# Side-chain replacements in a minibinder against a bacterial DUF1697 protein

A phenylalanine on a strand marks this site on a bacterial DUF1697 domain-containing protein, alongside a short helix and the loop joining helix to strand. The binder is a 68-residue helical miniprotein. All structures and effects on binding described here come from computation, not experiment.

Target sequence: MNRYTILLRGVNVGGKNLLPMKELKALLENNGFNNVTTYIQSGNLLLTGHEHPEKKICELIQTHFGFTPETLVLTKDEFKLAISNCPFQKGENKFIHFYFCKDSPKADTTKILALASQTERFELLDKIFYLHAPDGIGRSKLVANIESCLGVRATGRNLNTINKLNEMMDK

Starting binder: MHSHRVYSIGEIGAFLLRKHRENGGRSPREIGRMFADDLKRLLPSMNLSDAEAIHILEQLLRRYLAAQ

Predicted complex (target, then binder):
């Protein structure tokens, strides 16, 4: 059996794609997944299963909640590697964001550099766009256009969330 | 530019302004040609062509010159 981190894109946002995480936890536990843990309403899951869980999670969510969110699955090793590859100092965790891409990004570097503010730093490594936004992401033109810049859908999490999931993964 | 350091856009802009001054006010495109390989090494995962790297640096330098 393998340990997985699951990141669901765009759930529980603005009253749309409502996904009660307590119900999802119970659903997954009743359908062959072990040690299921959720964290906050943004759609973060840890679980253990015999096979790659993406297809089954998508089917269960569609059947019981009526929609299929973009579902990113990382093994424990992939999740740890994503963290170790982050080029930014951890002391600014709330200003550091990982944008996980399920598909290989086709980054428009001209657009990224035109939209990034003077203080923003970024690096694309494999399928993760790492962003340091010292002024926050609420008014970031780059963040507002991140998926068009990357050419694919992306699931964003700040480093505080990532570190909490990492801590929970080790328990 | 040193490998593996991640620069802000402002840091890249300041570097280009300094090189523009140091090189007798060569055009932004000429400065872009001088540092295109450095940008490609800074952003290897972006697979920039020479033309793309030159264009990006030219546009950044023009933006920062306009702000002077």
């Amino acid at each position: 059996m393998n340990r997985y981190t699951i990141l669901l894109r765009g759930v529980n946002v603005g009253g749309k794609n409502l996904l009660p995480m307590k119900e999802l936890k119970a659903l997954l536990e009743n359908n062959g997944f072990n040690n299921v843990t959720t964290y906050i309403q943004s759609g973060n899951l840890l679980l253990t299963g015999h096979e790659h869980p993406e297809k089954k999670i998508c089917e269960l969510i569609q059947t019981h909640f009526g929609f299929t969110p973009e579902t990113l699955v990382l093994t424990k090793d992939e999740f740890k590697l994503a963290i170790s590859n982050c080029p930014f100092q951890k002391g600014e965790n709330k200003f550091i964001h990982f944008y996980f891409c399920k598909d290989s990004p086709k980054a428009d570097t001209t657009k990224i550099l035109a939209l990034a503010s003077q203080t923003e730093r970024f690096e694309l490594l494999d399928k993760i766009f790492y962003l340091h936004a010292p002024d926050g992401i609420g008014r970031s033109k780059l963040v507002a256009n991140i998926e068009s810049c990357l050419g694919v859908r992306a699931t964003g999490r700040n480093l505080n969330t990532i570190n909490k999931l990492n801590e929970m993964m080790d328990k | 530019m040193h490998s593996h350091r991640v620069y802000s856009i402002g840091e890249i802009g300041a570097f280009l302004l300094r090189k523009h001054r140091e090189n007798g006010g060569r055009s932004p495109r000429e400065i872009g040609r001088m540092f295109a390989d450095d940008l490609k090494r800074l952003l290897p995962s972006m697979n920039l062509s020479d033309a793309e790297a030159i264009h990006i640096l030219e546009q950044l330098l023009r933006r920062y010159l306009a702000a002077q």

Each step modifies the current lead, the best design so far. Residues numbered up to 68 are the binder's here, and higher numbers are the target's.

## S45N, M46G and I56A

The binder's Ser45 hydrogen-bonds to the backbone of target Leu124, Met46 rests on Thr109, Phe122 and Leu124, and Ile56 in helix 3 meets Thr109, Thr110 and Leu113. What happens when they become asparagine, glycine and alanine?

Predicted binding is weaker, so the starting design stays. The variant cannot be placed reliably on the target. Losing methionine's nonpolar surface is a plausible cause, but the three effects cannot be separated.

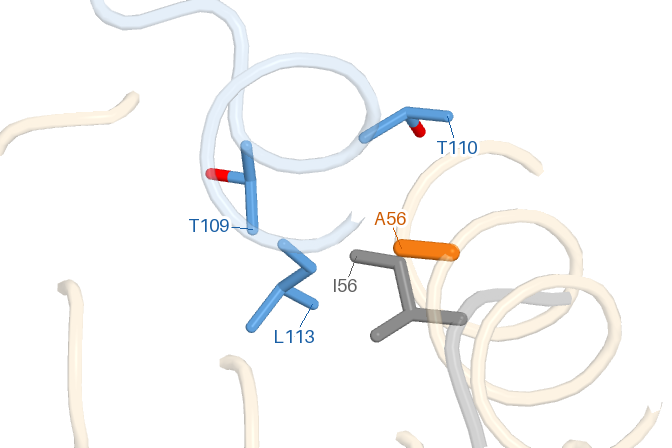
I56A beside Thr109, Thr110 and Leu113, with the old side chain gray, the new one orange and target residues blue. Throughout, dashed lines are the polar contacts of just the one model drawn; some don't hold up in repeat predictions, and the text doesn't count them.

## Y7E and H55Q

Tyr7, in the binder's first loop, grazes target Glu120 and Arg121, while His55 in helix 3 just reaches Thr110. How do glutamate and glutamine fare there?

The pair is predicted to be damaging and is dropped. No dependable model of the complex emerges, and such faint original contacts do not explain the loss.

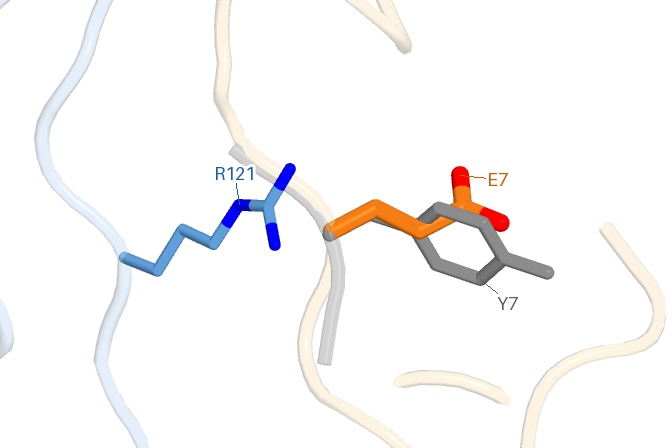
Y7E near target Arg121.

## Y64Q

Tyr64 in helix 3 lies against target Gln118. What does exchanging its ring for glutamine do?

Predicted affinity hardly moves, and the current lead is retained. Gln64 only brushes Gln118, while the backbone of binder Gly10 gains a hydrogen bond to that residue. The ring's contact appears dispensable.

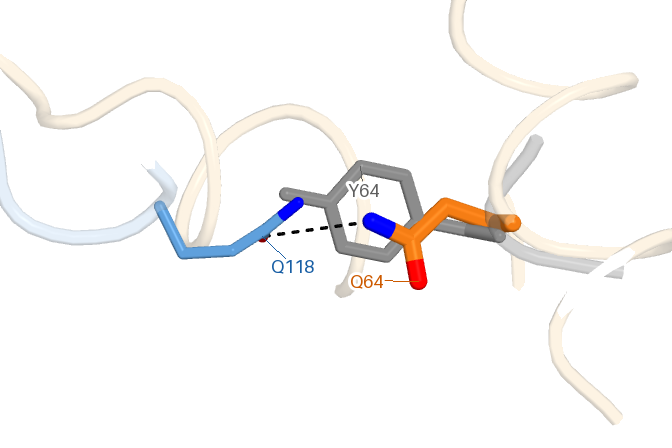
Y64Q beside target Gln118.

## S8T and L43F

Ser8 hydrogen-bonds to the backbone of target Gln118 and touches Thr119 and Arg121. In another binder loop, Leu43 sits on Phe122. How do the larger threonine and phenylalanine compare?

Predicted affinity rises, making this the current lead. Thr8 keeps the hydrogen bond and adds Glu120, and Phe43 reaches both Leu113 and Phe122. Binder Val6 gains Arg121, although Ile9 loses Leu113 and Glu11 loses its salt bridge to Arg121. Added packing may outweigh those losses, but neither replacement can be credited alone.

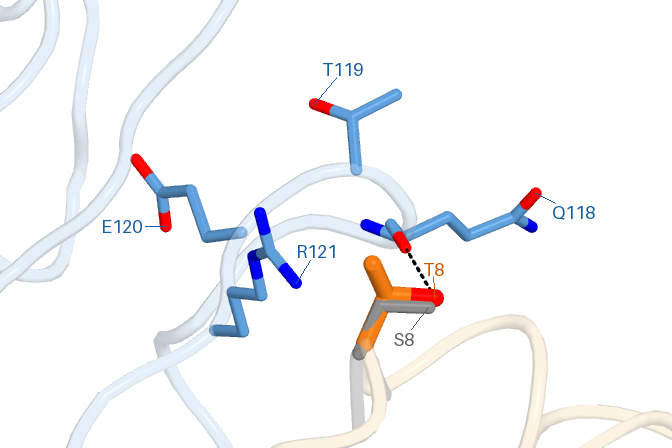
S8T among target Gln118, Thr119, Glu120 and Arg121.

## I56A

Ile56 faces Thr109, Thr110 and Leu113 on the target helix. What follows from shortening it to alanine, with nothing else changed?

The variant is expected to be a much stronger binder and becomes the current lead. Ala56 touches only the two threonines. Elsewhere, Ile9 gains contact with target Phe122, Ser45 with Leu124 and Met46 with Ala107, while Thr8 loses Glu120 and Phe43 loses Leu113. A small side chain probably lets the binder settle more favorably. The first step's loss therefore more likely came from S45N or M46G, though the background differs.

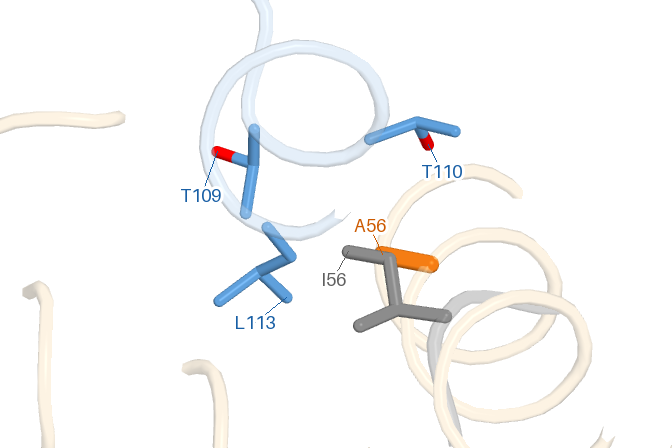
I56A facing target Thr109, Thr110 and Leu113.

## F43L and S45T

Phe43 contacts target Phe122, and Ser45 nestles against Leu124 while bonding to its backbone. What is the effect of leucine and threonine in this loop?

Predicted affinity falls sharply, and neither replacement is kept. The binder's placement becomes uncertain. Since leucine already served at 43 in the starting design, suspicion falls on threonine, whose extra methyl could crowd a close approach to the target backbone.

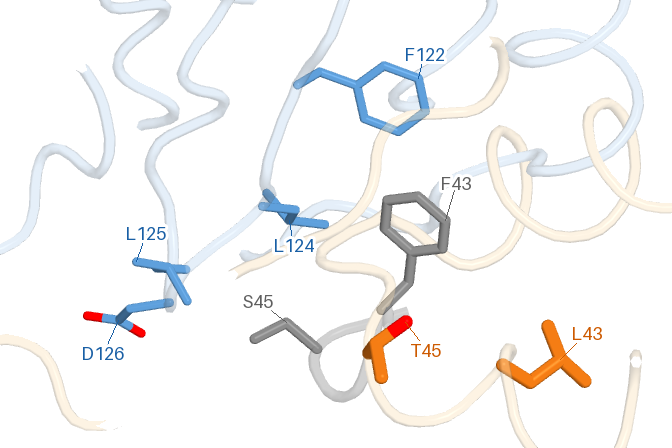
S45T and F43L, overlaid on the earlier design's pose, near target Phe122, Leu124, Leu125 and Asp126.

## Y7D

Tyr7 makes only glancing contact with target Glu120 and Arg121. Does it matter if aspartate takes its place?

This replacement is predicted to be highly damaging, so tyrosine stays. Asp7 still grazes Arg121, and the contacts do not account for the drop. Both acidic residues tried here accompany losses, perhaps because nearby Glu120 repels them or because the ring supports the binder's own loop.

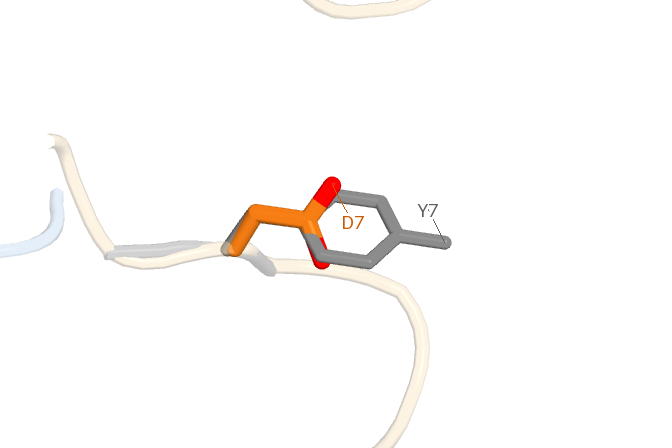
Y7D, with no target residue close enough to draw.

## I9V

Ile9 in helix 1 touches target Ala116 and Phe122, and its backbone hydrogen-bonds to that of Glu120. How does valine, one carbon smaller, compare?

Valine is predicted to be advantageous and is carried forward. It preserves those contacts and adds Leu113, while binder Arg63 comes to rest on Ala114. The shorter branched side chain seems to fit better between the target's helix and strand.

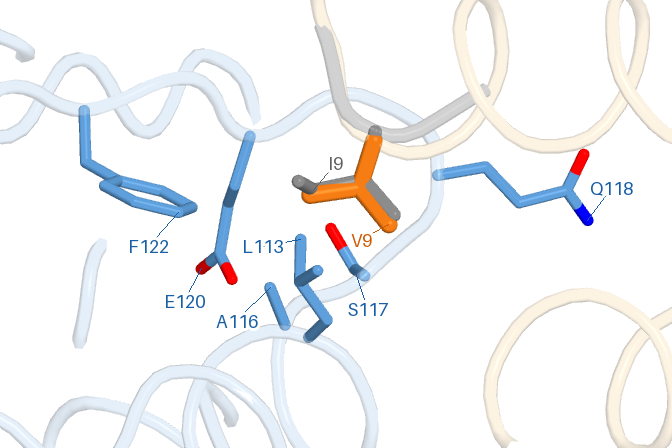
I9V amid target Leu113, Ala116, Ser117, Gln118, Glu120 and Phe122.

## L48Y

Leu48, in a binder loop, leans on target Thr109. What does tyrosine do here?

Predicted binding weakens, leaving the current lead unchanged. Tyr48 finds no partner beyond Thr109, and Arg63 loses its contact with Ala114. The bulky ring may shift the binder without offering anything in return.

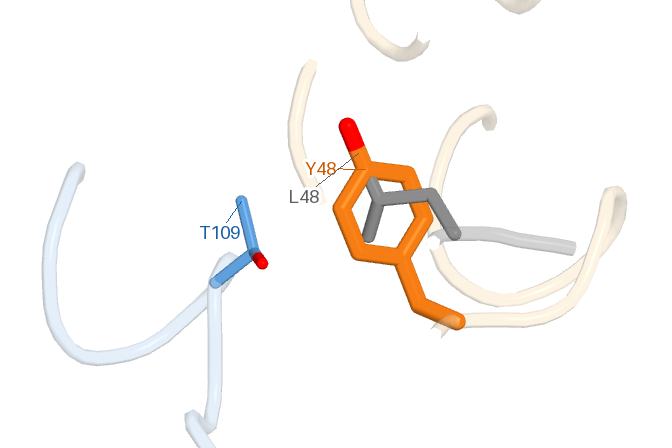
L48Y beside target Thr109.

## T8Y, F43W and R63Y

Thr8 bonds to the backbone of target Gln118 and touches Thr119 through Arg121, while Phe43 meets Phe122. Arg63 in helix 3 lies on Ala114 and bonds to the backbones of Leu113 and Ala116. What if they become tyrosine, tryptophan and tyrosine?

The result is expected to be a far weaker binder and is set aside. It has no reliable bound arrangement. Three large rings could cause crowding and disrupt the hydrogen bonds, though their individual shares are unknown.

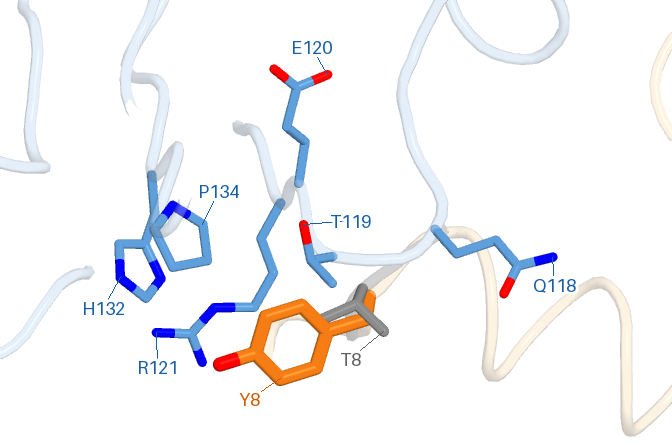
T8Y near target Gln118 through Arg121, His132 and Pro134.

## A14N and I54A

Neither Ala14 in helix 1 nor Ile54 in helix 3 touches the target consistently. Do asparagine and alanine make a difference?

Together they are predicted to be tolerated, and the current lead stands. The new residues also lack lasting target contacts, which probably explains the neutral result.

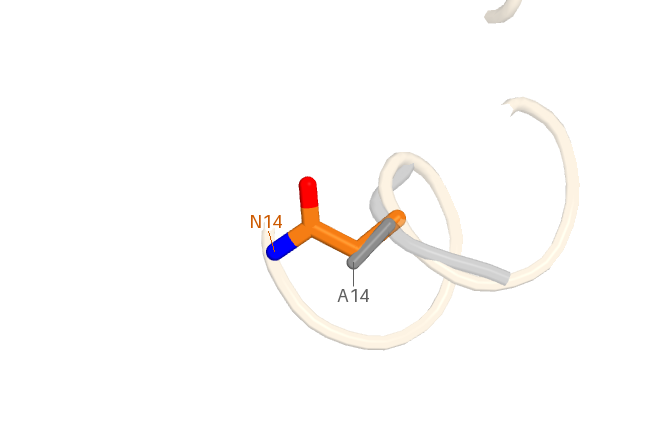
A14N, with no target residue near enough to show.

## F43V, S45L and R63V

Phe43 rests on target Phe122, Ser45 bonds to the backbone of Leu124, and Arg63 to those of Leu113 and Ala116. How do valine, leucine and valine perform in their places?

Predicted binding is much weaker, and the variant is discarded. Leu45 reaches Thr109, Ile112, Phe122 and Phe129, and binder Pro44 forms a backbone hydrogen bond with Leu124. However, Val43 only skims the target, Val63 disengages and Met46 leaves Phe122. The new contacts apparently cannot repay the lost side-chain hydrogen bonds and the disturbed packing around Phe122.

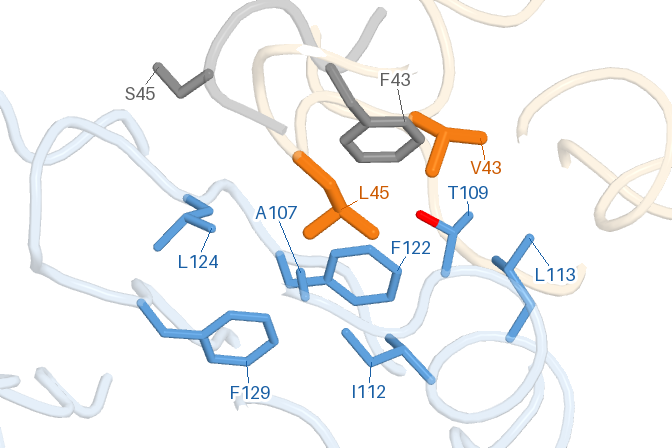
S45L and F43V, with the old binder overlaid on the new pose, near target residues including Thr109, Ile112, Phe122 and Phe129.

## M46L, R63M and Y64A

Met46 covers target Ala107, Phe122 and Leu124, Arg63 bonds to the Leu113 and Ala116 backbones, and Tyr64 now just brushes Gln118. What comes of leucine, methionine and alanine?

Predicted affinity falls, so all three are left behind. Leu46 touches Thr109 and Leu124 but misses Phe122, Met63 meets Ala114 without hydrogen bonding, and Ala64 makes no regular contact. Binder Leu60 also loses Leu113. Because Tyr64 seemed dispensable earlier, positions 46 and 63 are the likelier causes.

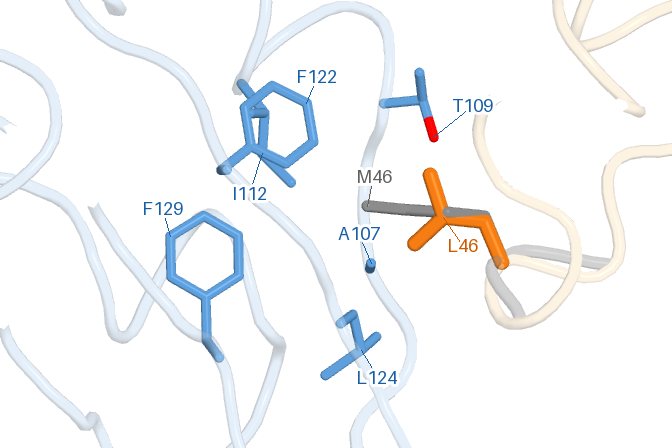
M46L among target Ala107, Thr109, Ile112, Phe122, Leu124 and Phe129.

## L42M, F43L and L57A

Phe43 contacts target Phe122, whereas Leu42 in helix 2 and Leu57 in helix 3 have no consistent target partner. What happens with methionine at 42, leucine at 43 and alanine at 57?

The combination is predicted to be advantageous and becomes the current lead. Leu43 touches Leu113 and Phe122, binder Val6 and Ser45 gain Glu123, and Ala56 loses Thr109. Met42 and Ala57 stay off the target but might adjust the binder's own packing, so the gain cannot be assigned to one replacement. Leucine's presence here adds to the suspicion that S45T caused the earlier drop.

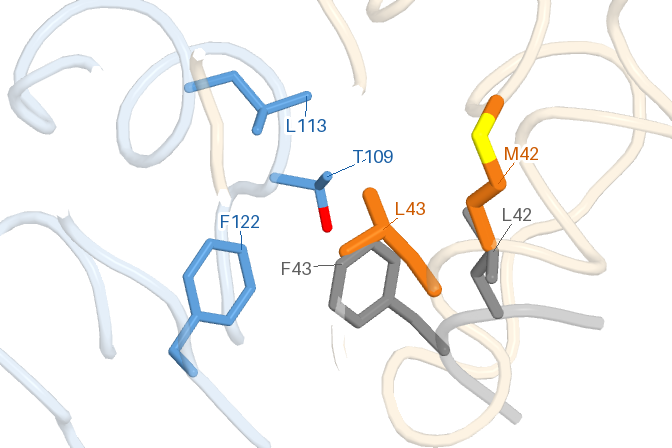
F43L and L42M with target Thr109, Leu113 and Phe122.

## G10N

Gly10 in helix 1 shares a backbone hydrogen bond with target Gln118. What does adding an asparagine side chain change?

Predicted binding stays about level, and glycine is retained. Asn10 keeps the bond and lies against Gln118, as do Val9 and Tyr64. Meanwhile Thr8 loses its hydrogen bond and Val9 leaves Ala116, so gains and losses plausibly cancel.

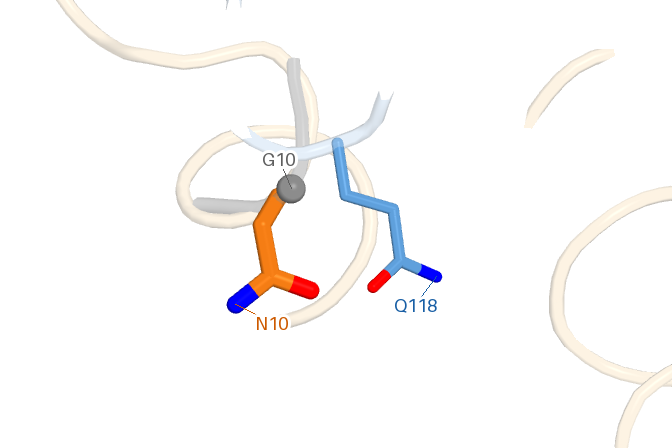
G10N beside target Gln118.

## V9L and L48N

Val9 fits among target Leu113, Ala116 and Phe122, and Leu48 touches Thr109. How do leucine at 9 and asparagine at 48 compare?

This variant is expected to be a weaker binder and is not adopted. Leu9 trades Phe122 for Ser117 and Gln118, and Asn48 hydrogen-bonds to Thr109. The binder loop rearranges, with Pro44 meeting Phe122 as Leu43 loses both its partners. Poorer nonpolar packing is a likely reason, and either replacement could be responsible.

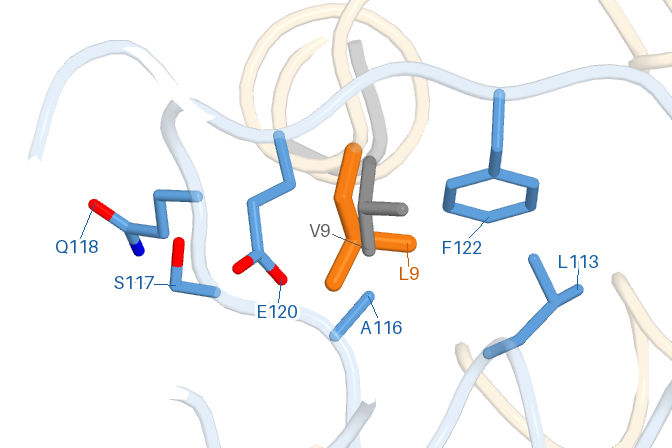
V9L amid target Leu113, Ala116, Ser117, Gln118, Glu120 and Phe122.

## H2R and D38E

His2 near the binder's amino terminus and Asp38 in helix 2 have no persistent target contacts. What do arginine and glutamate bring?

Predicted affinity is essentially unchanged, and the current lead remains. Arg2 touches target Pro87 and forms a salt bridge with Glu123, while Glu38 stays clear. A salt bridge on a chain end may earn little because it competes with water and restricts motion.

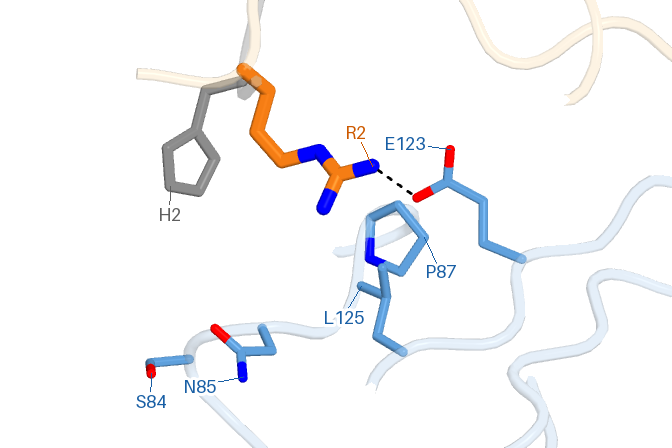
H2R near target Ser84, Asn85, Pro87, Glu123 and Leu125.

## L43V

Leu43 spans target Leu113 and Phe122. What is the effect of the shorter valine?

It is predicted to be tolerated, though it does not displace the current lead. Val43 keeps only Phe122, and binder Val6 loses Glu123. Nonpolar contact with Phe122 may be enough here, suggesting that the earlier loss involving F43V owed more to S45L or R63V.

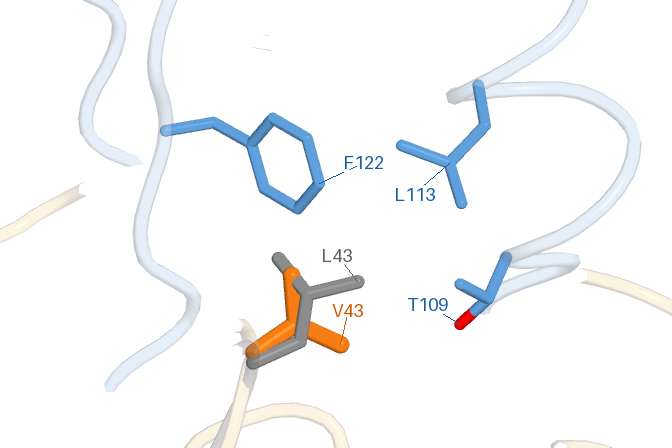
L43V with target Thr109, Leu113 and Phe122.

## H2Q, V9Y and A56T

His2 has no regular target partner, Val9 sits among Leu113, Ala116 and Phe122, and Ala56 touches Thr110. What follows when they become glutamine, tyrosine and threonine?

Predicted affinity falls steeply, and the current lead is kept. The complex cannot be modelled with confidence. Crowding is a reasonable inference, since positions 9 and 56 each favored a smaller side chain when changed alone.

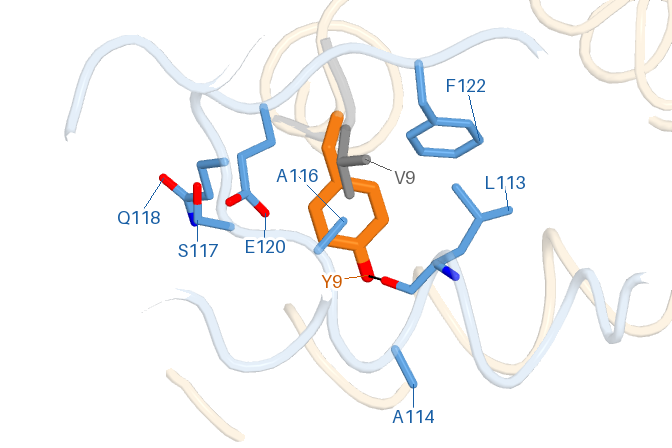
V9Y near target residues including Leu113, Ala116, Glu120 and Phe122.

## What this target asks of a binder

The best design overall carries S8T, I9V, L42M, I56A and L57A, with leucine back at 43. Its predicted binding is far stronger than the starting design's, and its interface is modelled with confidence.

Final binder: MHSHRVYTVGEIGAFLLRKHRENGGRSPREIGRMFADDLKRMLPSMNLSDAEAIHAAEQLLRRYLAAQ

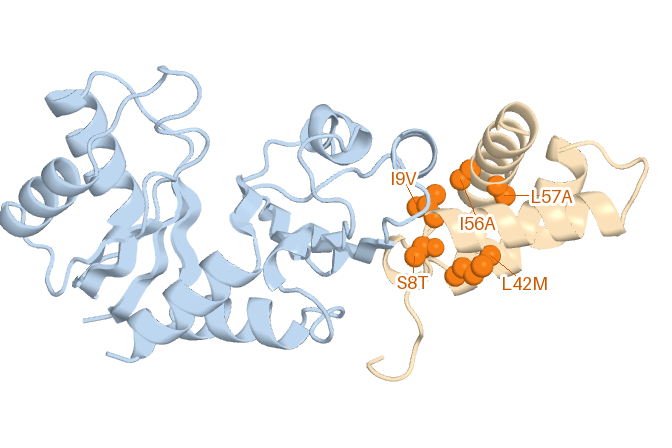
The whole final complex, with the target pale blue, the binder pale orange and side chains that differ from the start as orange spheres.

The predictions favor compact side chains facing the target helix. The clearest evidence, from single replacements, supports alanine at binder position 56 against Thr110 and valine at 9 among Leu113, Ala116 and Phe122. They also favor moderate nonpolar residues in the binder loop: leucine or valine at 43 on Phe122, leucine at 48 on Thr109 and, less certainly, methionine at 46 across Phe122 and Leu124.

Around this patch, the favored designs hydrogen-bond to the target's backbone. Binder Thr8 and Gly10 engage Gln118, Val9 pairs with Glu120, Ser45 with Leu124, and Arg63 with Leu113 and Ala116. That suggests small hydroxyl-bearing residues at 8 and 45, specifically serine at 45, and a long hydrogen-bond donor at 63, although these positions change only in combinations.

The predictions argue against an acidic residue in place of Tyr7, tyrosine at 48, added bulk at 9 or 56, and combinations that remove the hydrogen bonds of Ser45 or Arg63. Extra contacts from positions 2 and 10 bring little predicted benefit.